Replacements in an antibody Fv directed at a MIP18 family-like protein

The starting design is an antibody Fv modelled against the MIP18 family-like domain-containing protein of a Spirochaetales bacterium.

Target sequence: MTEEMKRKIDSVLERVKDPETFRSVAELGLVGKVSYSEKEKKLLVVLDIEEPRHPCFVCGVVTATIRRSLMRDLKAEFEKEFPALTVEVV

Starting design: VH: EVQLVESGGGLVKPGGSLRLSCAASGFTDWNNKRNWVRQAPGKGLEWVGRINVLKGTKPTDYAAPVKGRFTISRDDSKNTLYLQMNSLKSEDTAVYYCTTKEFDKDQHNYLLYWGQGTLVTVSS VL: QSVLTQPPSVSGAPGQRVTISCTGSSSNIGGGNVVYWYQQLPGTAPKLIIYGDNKRPSGVPDRFSASKSGPSASLAITGLQAEDEADYYCQSKDSSRLNVRVFGTGTKVTVL

This is the structural model for those sequences.
């Protein structure tokens, strides 16, 4: 993974916001892995959303609606930065 | 597979400094959160700190006993994590482990890898 | 400071069930944070045996299980075997600061 690719990845993670808290994915640590396959021309983005965003028994949990919003926004922003790559968010 | 190898441990006097290294091997370059965990001889595990994979965010978090004295950094070109330990105290004597989460799409599991550890002894 | 309390030791005969409690507070387990469990054999690095409160990584036998209720978690080992003799630690995020982690005090399992 090149230095330019790393800067683009950081940029995406800083600008994609959690729709509930309005804090970035980077700040909340909601992405656990970004993996690049040159052979497949694919960028794999794996969420790290198992734990609540803040200490609340229920209200800090990343809901299915929030997860869907994050996946959509991450995929869209990564596709803008890497138009030649297939982007998958899981 | 991911392998983690710690090095740089040894004997140091109180007030001294030491830098630990954690070399990672595997085919994943920019992908995971990394931690330091320590274990004093005959005692339990204690989390020391974590570095995120992301530049320009809150890059590291530290346990209270080490905050201000320890610094976690990395060299991405060598895929190596560092722990700079300053103002060492006898209570810092421990085996130091580096650990990482690995995310595998195919298994949908979160795996946590540990190195074998490196011993730091702080003694007069 | 550890905020996750475990019993210092538990024991059982081969084939029996043992449980290990892990008691936290509203700032960690009780706040909905995920609990992890680690096994540490003598002289070795810890090994992850439970993640996501109750999930096992590949290669961990199904006789290891875990549950969580309120501020407490529990690891259960059924069909106890000699190879299960080890130290066991729980871990959770602590809300006193973002991304802070705390371990349990550790439990030695002895196989009689």

Every structure and binding effect described here is a computed prediction, not a measurement. Numbering is sequential along each chain, and binder residues are marked VH or VL.

At the start, VH Phe103 in CDR-H3 lies against target Gly32, Lys33, Val46 and Asp48. VH Glu102 forms a salt bridge with target Lys33, while VH Lys33 and VH Lys101 pair with target Asp48. VH Trp30 touches target Met1, VH Leu54 touches target Ala26, and VL meets target Glu50 and Glu51.

Design 1. The VH p.Lys55Ser mutant should bind more avidly than the starting design. The CDR-H2 lysine only grazes target Asp10 and Glu14, whereas serine settles against target Ala26. VH Asp29 gains a salt bridge to target Lys33, and VH Asn32 gains hydrogen bonds to the target backbone, so the shorter side chain may let neighbouring loops seat better. This becomes the working design.

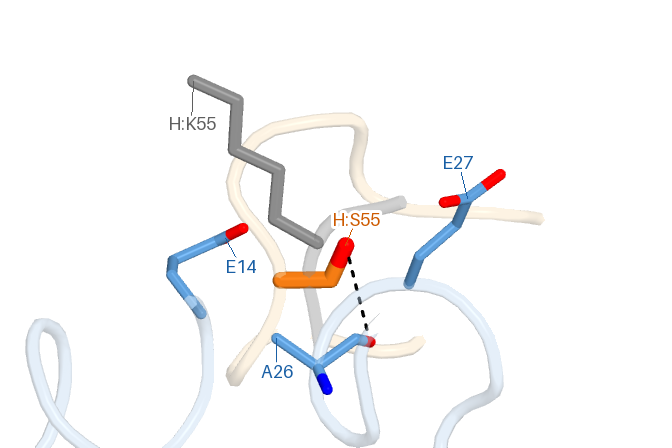
VH p.Lys55Ser, with the old binder overlaid on the new pose, shows the old side chain in gray, the new in orange, and target Glu14, Ala26 and Glu27 in blue. Dashes in these pictures mark polar contacts in a single prediction; the description keeps to bonds found in a majority of the models.

Design 2. If VH p.Asp29Tyr, p.Leu54Pro, p.Thr57Val and p.Lys105Asn go ahead, the working design is predicted to remain the better binder. No reliable pose emerges, so the new contacts are unknown. The set removes the charges that pair VH Asp29 with target Lys33 and VH Lys105 with target Glu88, a plausible cost, and is dropped.

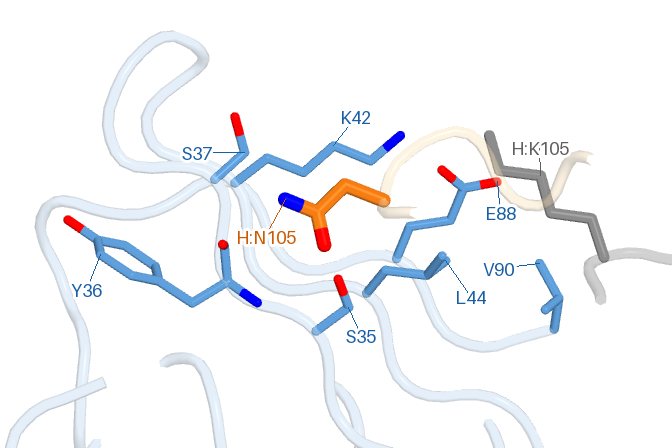
VH p.Lys105Asn is overlaid on the earlier pose near target Lys42, Leu44, Glu88 and Val90.

Design 3. For VH p.Phe103Leu, predicted affinity is lower than the working design's. Leucine keeps the backbone hydrogen bond to target Lys33 but no longer packs against that residue. The pose shifts, and VH Ser55 leaves target Ala26. A flat ring probably covers this surface better than a branched chain, and phenylalanine stays.

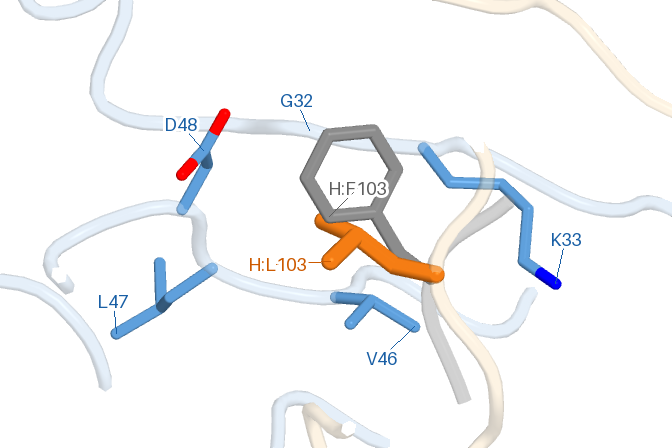
VH p.Phe103Leu is shown with target Gly32, Lys33, Val46 and Asp48.

Design 4. The mutant with VH p.Trp30Ser, p.Asn32His and p.Phe103Tyr plus VL p.Asn99Gly should bind about as well as the working design. Serine gives up tryptophan's packing on target Met1, Lys6, Ile9 and Asp10, histidine loses the hydrogen bonds to the target backbone, and tyrosine rests only on target Val46. In the shifted pose, VH Lys33 and VH Val53 reach target Gly32, which may compensate. Nothing is carried forward.

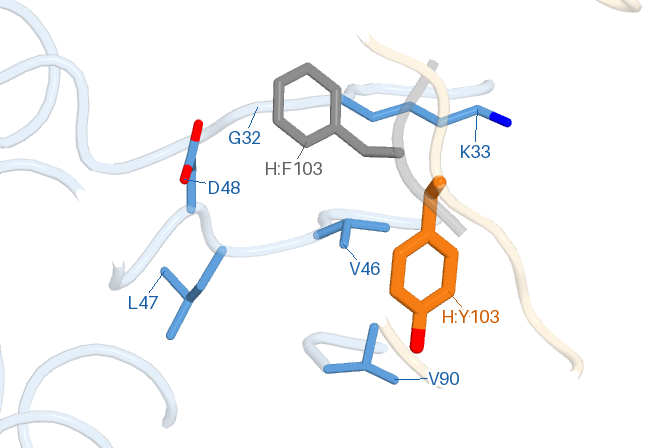
VH p.Phe103Tyr is shown with target Gly32, Lys33, Val46 and Asp48.

Design 5. If VH p.Leu54Phe and p.Lys101Glu go ahead, the working design is expected to be far outperformed as a binder. Leucine touches only target Leu13, while phenylalanine spans from that helix residue to target Val31, Lys33 and Val34. The glutamate trades a salt bridge, by now with target Glu51, for a like charge near target Asp48, although VH His108 gains a hydrogen bond to target Glu50. Broader nonpolar packing is the likelier benefit, but neither replacement is tested alone. Both are kept.

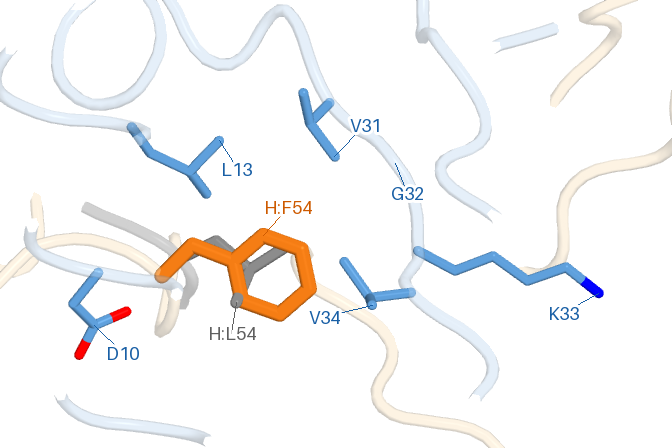
VH p.Leu54Phe is shown with target Leu13, Val31, Lys33 and Val34.

Design 6. For VH p.His108Arg, computed affinity is lower than the working design's. Histidine's hydrogen bond to target Glu50 disappears, and arginine finds no lasting partner despite the acidic neighbourhood. The pose moves and VH Gln107 leaves target Ile49, suggesting that fit matters more than charge here. Histidine stays.

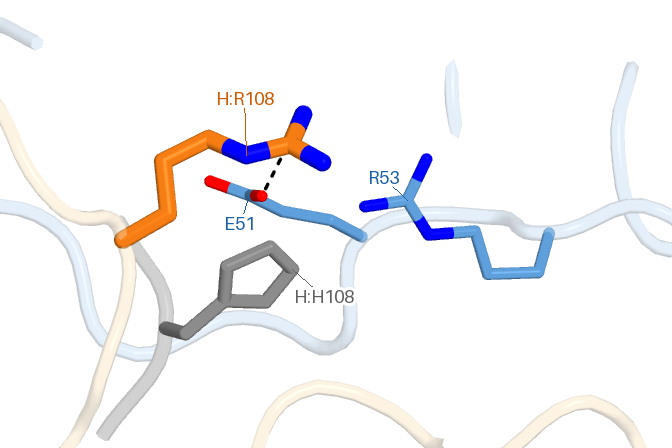
VH p.His108Arg is shown near target Glu51 and Arg53, with the old binder overlaid on the new pose.

Design 7. The mutant with VH p.Arg50Tyr and VL p.Leu98Ile should bind far less avidly than the working design. The arginine brushes target Glu51 and the leucine rests on target Pro52, while neither successor holds a contact. CDR-H3 also loses its hold on target Ile49 and Glu50. Removing a positive charge beside this acidic loop may contribute. The pair is dropped.

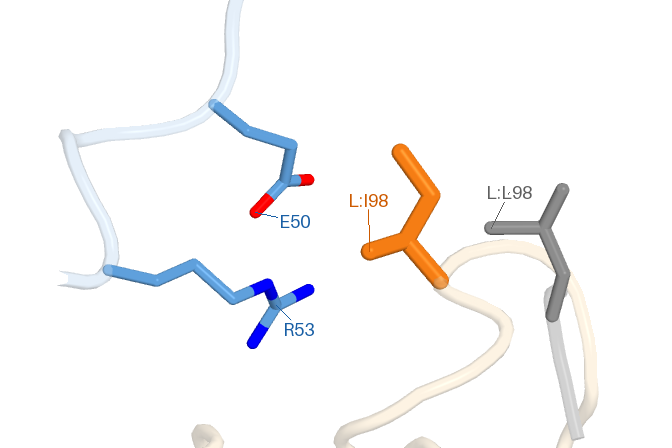
VL p.Leu98Ile is shown near target Glu50 and Arg53, with the old binder overlaid on the new pose.

Design 8. If VH p.Asp29Ser, p.Phe54Tyr and p.Asn109Pro go ahead with VL p.Asn99Tyr, the working design is predicted to remain much the better binder. Serine loses the links to target Lys33 and Ser35, and proline loses the hydrogen bond to target Asp48. VH Tyr54 only skims target Asp10 and Leu13, perhaps because its hydroxyl suits the nonpolar patch poorly. In the shifted pose VL Tyr99 gains contacts with target Leu28 and Gly29, apparently too little to compensate. None is kept.

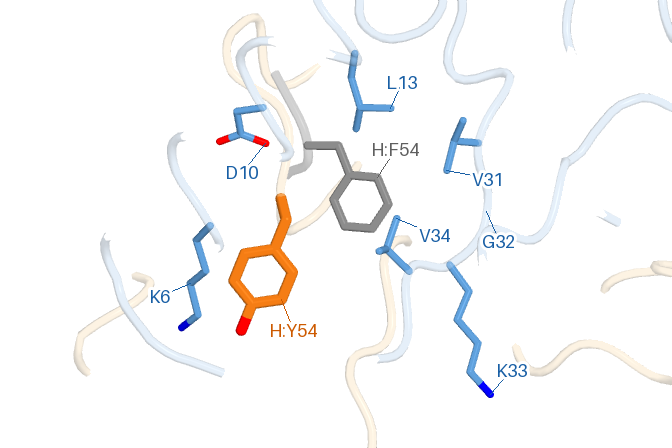
VH p.Phe54Tyr is shown with target Asp10, Leu13, Val31 and Val34.

Design 9. For VH p.Asn31Tyr, p.Asn52Gln and p.Thr57Ser with VL p.Leu98Ile, predicted affinity is higher than the working design's. Tyrosine lies against target Lys33, which asparagine hardly reaches, while the other new side chains make little or no contact. Target Arg53 gains packing from VH Pro59 and a salt bridge with VH Asp61, and VH Asn109 moves its hydrogen bond from target Asp48 to Glu51. The benefit could come from the ring or from these indirect changes. All four replacements enter the working design.

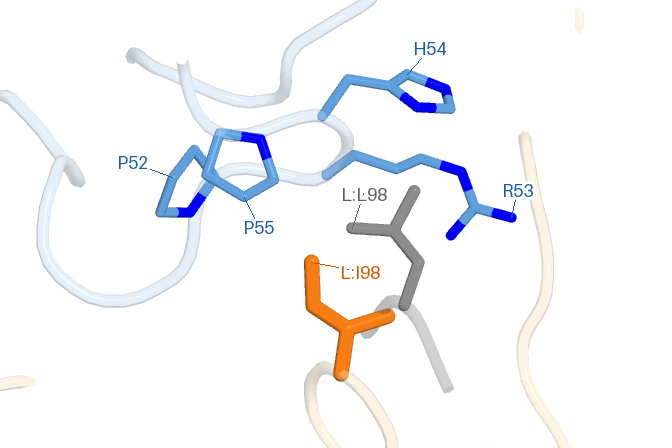
VL p.Leu98Ile is shown with target Pro52, Arg53, His54 and Pro55.

Design 10. The VH p.Gln107Ile mutant should bind less avidly than the working design. Glutamine lies along target Leu47 and Ile49, but isoleucine, though more hydrophobic, holds neither. Its shorter, branched chain may lack the reach. The pose shifts, breaking the polar links from VH Asn109 and VL Lys93 to target Glu51. Glutamine stays.

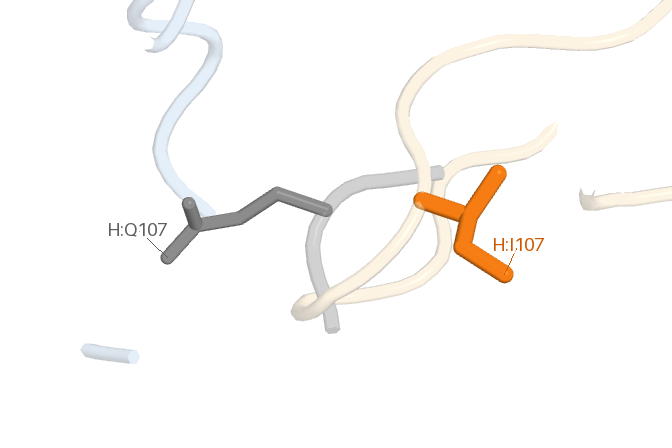
VH p.Gln107Ile is shown with the old binder overlaid on the new pose and no target residue near enough to draw.

Design 11. If VH p.Phe54Tyr, p.Ser55Glu, p.Phe103Trp and p.Lys105Leu go ahead, the working design is expected to be the better binder by far. The variant cannot be placed reliably, so contacts do not explain the result. Both phenylalanines and the serine against target Ala26 grow at once, which makes crowding a possibility. The set is dropped.

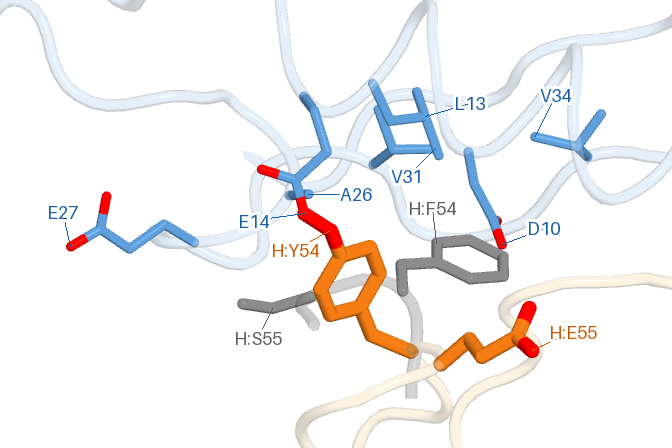
VH p.Phe54Tyr and p.Ser55Glu are shown with target Leu13, Glu14, Ala26 and Glu27.

Design 12. For VH p.Trp30Met, p.Asn32Lys and p.Phe54Leu with VL p.Arg101Leu, modelled affinity is far lower than the working design's. Methionine preserves most of tryptophan's contacts, but VH Lys32 loses the backbone hydrogen bond to target Gly32, and VH Leu54 again reaches only target Leu13. The pose shifts and the salt bridge to target Arg53 breaks. This fits a role for VH Phe54 without isolating it. None is kept.

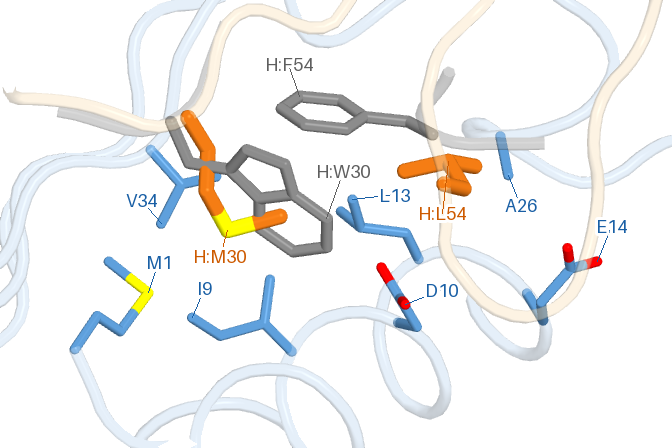
VH p.Trp30Met and p.Phe54Leu are shown with target Met1, Ile9, Leu13 and Val34.

Design 13. The mutant with VH p.Glu102Asp and p.Phe103Tyr plus VL p.Lys93Arg and p.Arg101Lys should bind much as the working design does. Aspartate keeps the salt bridge to target Lys33, and tyrosine keeps the ring packing while adding a hydrogen bond to target Asp48. The salt bridge from VL Lys93 to target Glu51 passes to VL Lys101, while VH Lys33 loses its own to that residue. These conservative exchanges seem to balance, and the working design is unchanged.

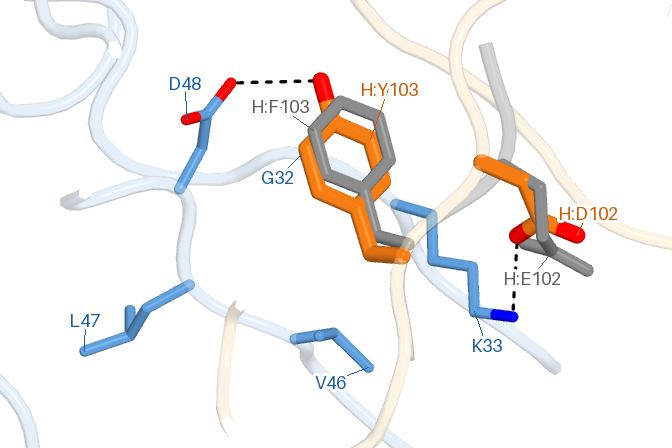
VH p.Phe103Tyr and p.Glu102Asp are shown with target Gly32, Lys33, Val46 and Asp48.

Design 14. If VH p.Lys33His goes ahead, the working design is predicted to remain the better binder. Lysine forms salt bridges with target Asp48 and Glu51, whereas the shorter, mostly neutral histidine offers only a hydrogen bond to target Asp48. The pose shifts and contacts with target Arg53 are lost. Charge and reach both probably matter, and lysine stays.

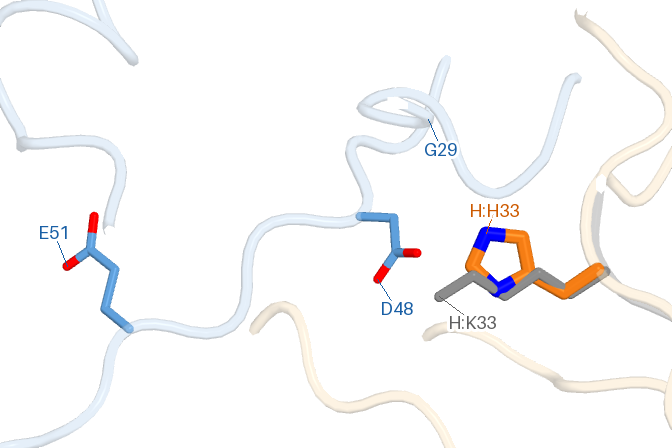
VH p.Lys33His is shown with target Gly29, Asp48 and Glu51.

Design 15. For VH p.Trp30Asp and p.Tyr110Trp, predicted affinity is far lower than the working design's. Aspartate merely brushes target Met1, giving up the helix packing and the backbone hydrogen bond to target Val34. The Fv adopts a different pose, in which VH Trp110, at a previously idle position, covers the surface that VH Phe103 uses in the working design. Repulsion from target Asp10 or competition between the rings could be responsible. Neither replacement is kept.

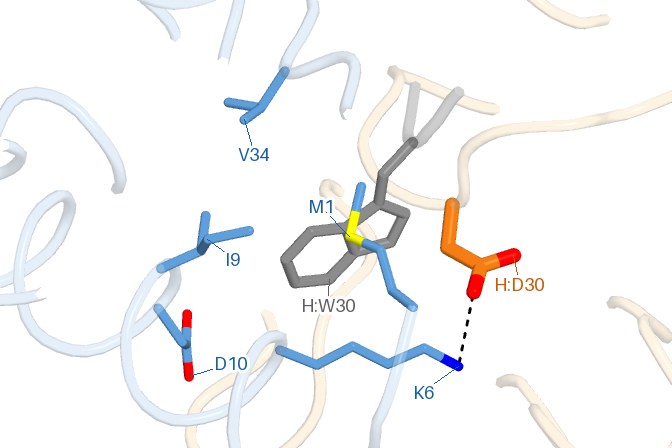
VH p.Trp30Asp is shown with target Met1, Lys6, Ile9, Asp10 and Val34.

The best overall is design 9, which has a confidently modelled interface and is predicted to bind far better than the start. It carries VH p.Asn31Tyr, p.Asn52Gln, p.Leu54Phe, p.Lys55Ser, p.Thr57Ser and p.Lys101Glu, with VL p.Leu98Ile.

Final design: VH: EVQLVESGGGLVKPGGSLRLSCAASGFTDWYNKRNWVRQAPGKGLEWVGRIQVFSGSKPTDYAAPVKGRFTISRDDSKNTLYLQMNSLKSEDTAVYYCTTEEFDKDQHNYLLYWGQGTLVTVSS VL: QSVLTQPPSVSGAPGQRVTISCTGSSSNIGGGNVVYWYQQLPGTAPKLIIYGDNKRPSGVPDRFSASKSGPSASLAITGLQAEDEADYYCQSKDSSRINVRVFGTGTKVTVL

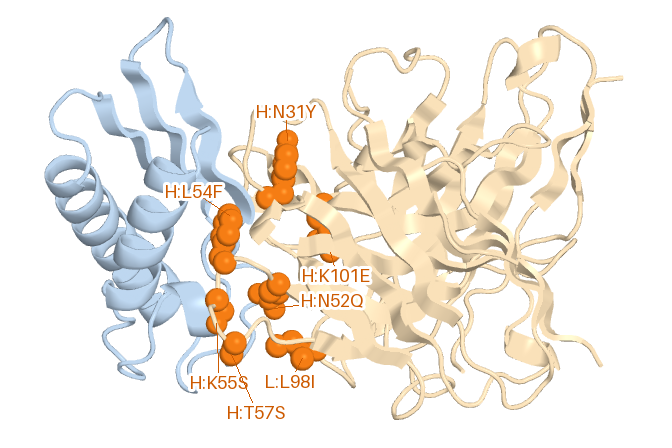
The final complex shows the target in pale blue, the binder in pale orange and the side chains that differ from the start as orange spheres.

The predictions favor a binder that surrounds the target's Gly32 to Val34 strand with aromatic rings and backbone hydrogen bonds. That means phenylalanine at VH 54, although its evidence comes from combined replacements, and phenylalanine or possibly tyrosine at VH 103. VH Tyr31 adds packing, and VH Trp30 covers the adjacent helix, though one shifted design manages without it. Small serine is favored over lysine at VH 55.

Around this core, the favored arrangement sets acidic VH Asp29 and VH Glu102 against target Lys33, basic VH Lys33 against target Asp48 and Glu51, and VH Asp61 against target Arg53, with a VL lysine also meeting target Glu51. Single replacements argue against histidine at VH 33, leucine at VH 103, isoleucine at VH 107 and arginine at VH 108. Less certainly, combined replacements argue against aspartate at VH 30 and tyrosine at VH 50 or VH 54.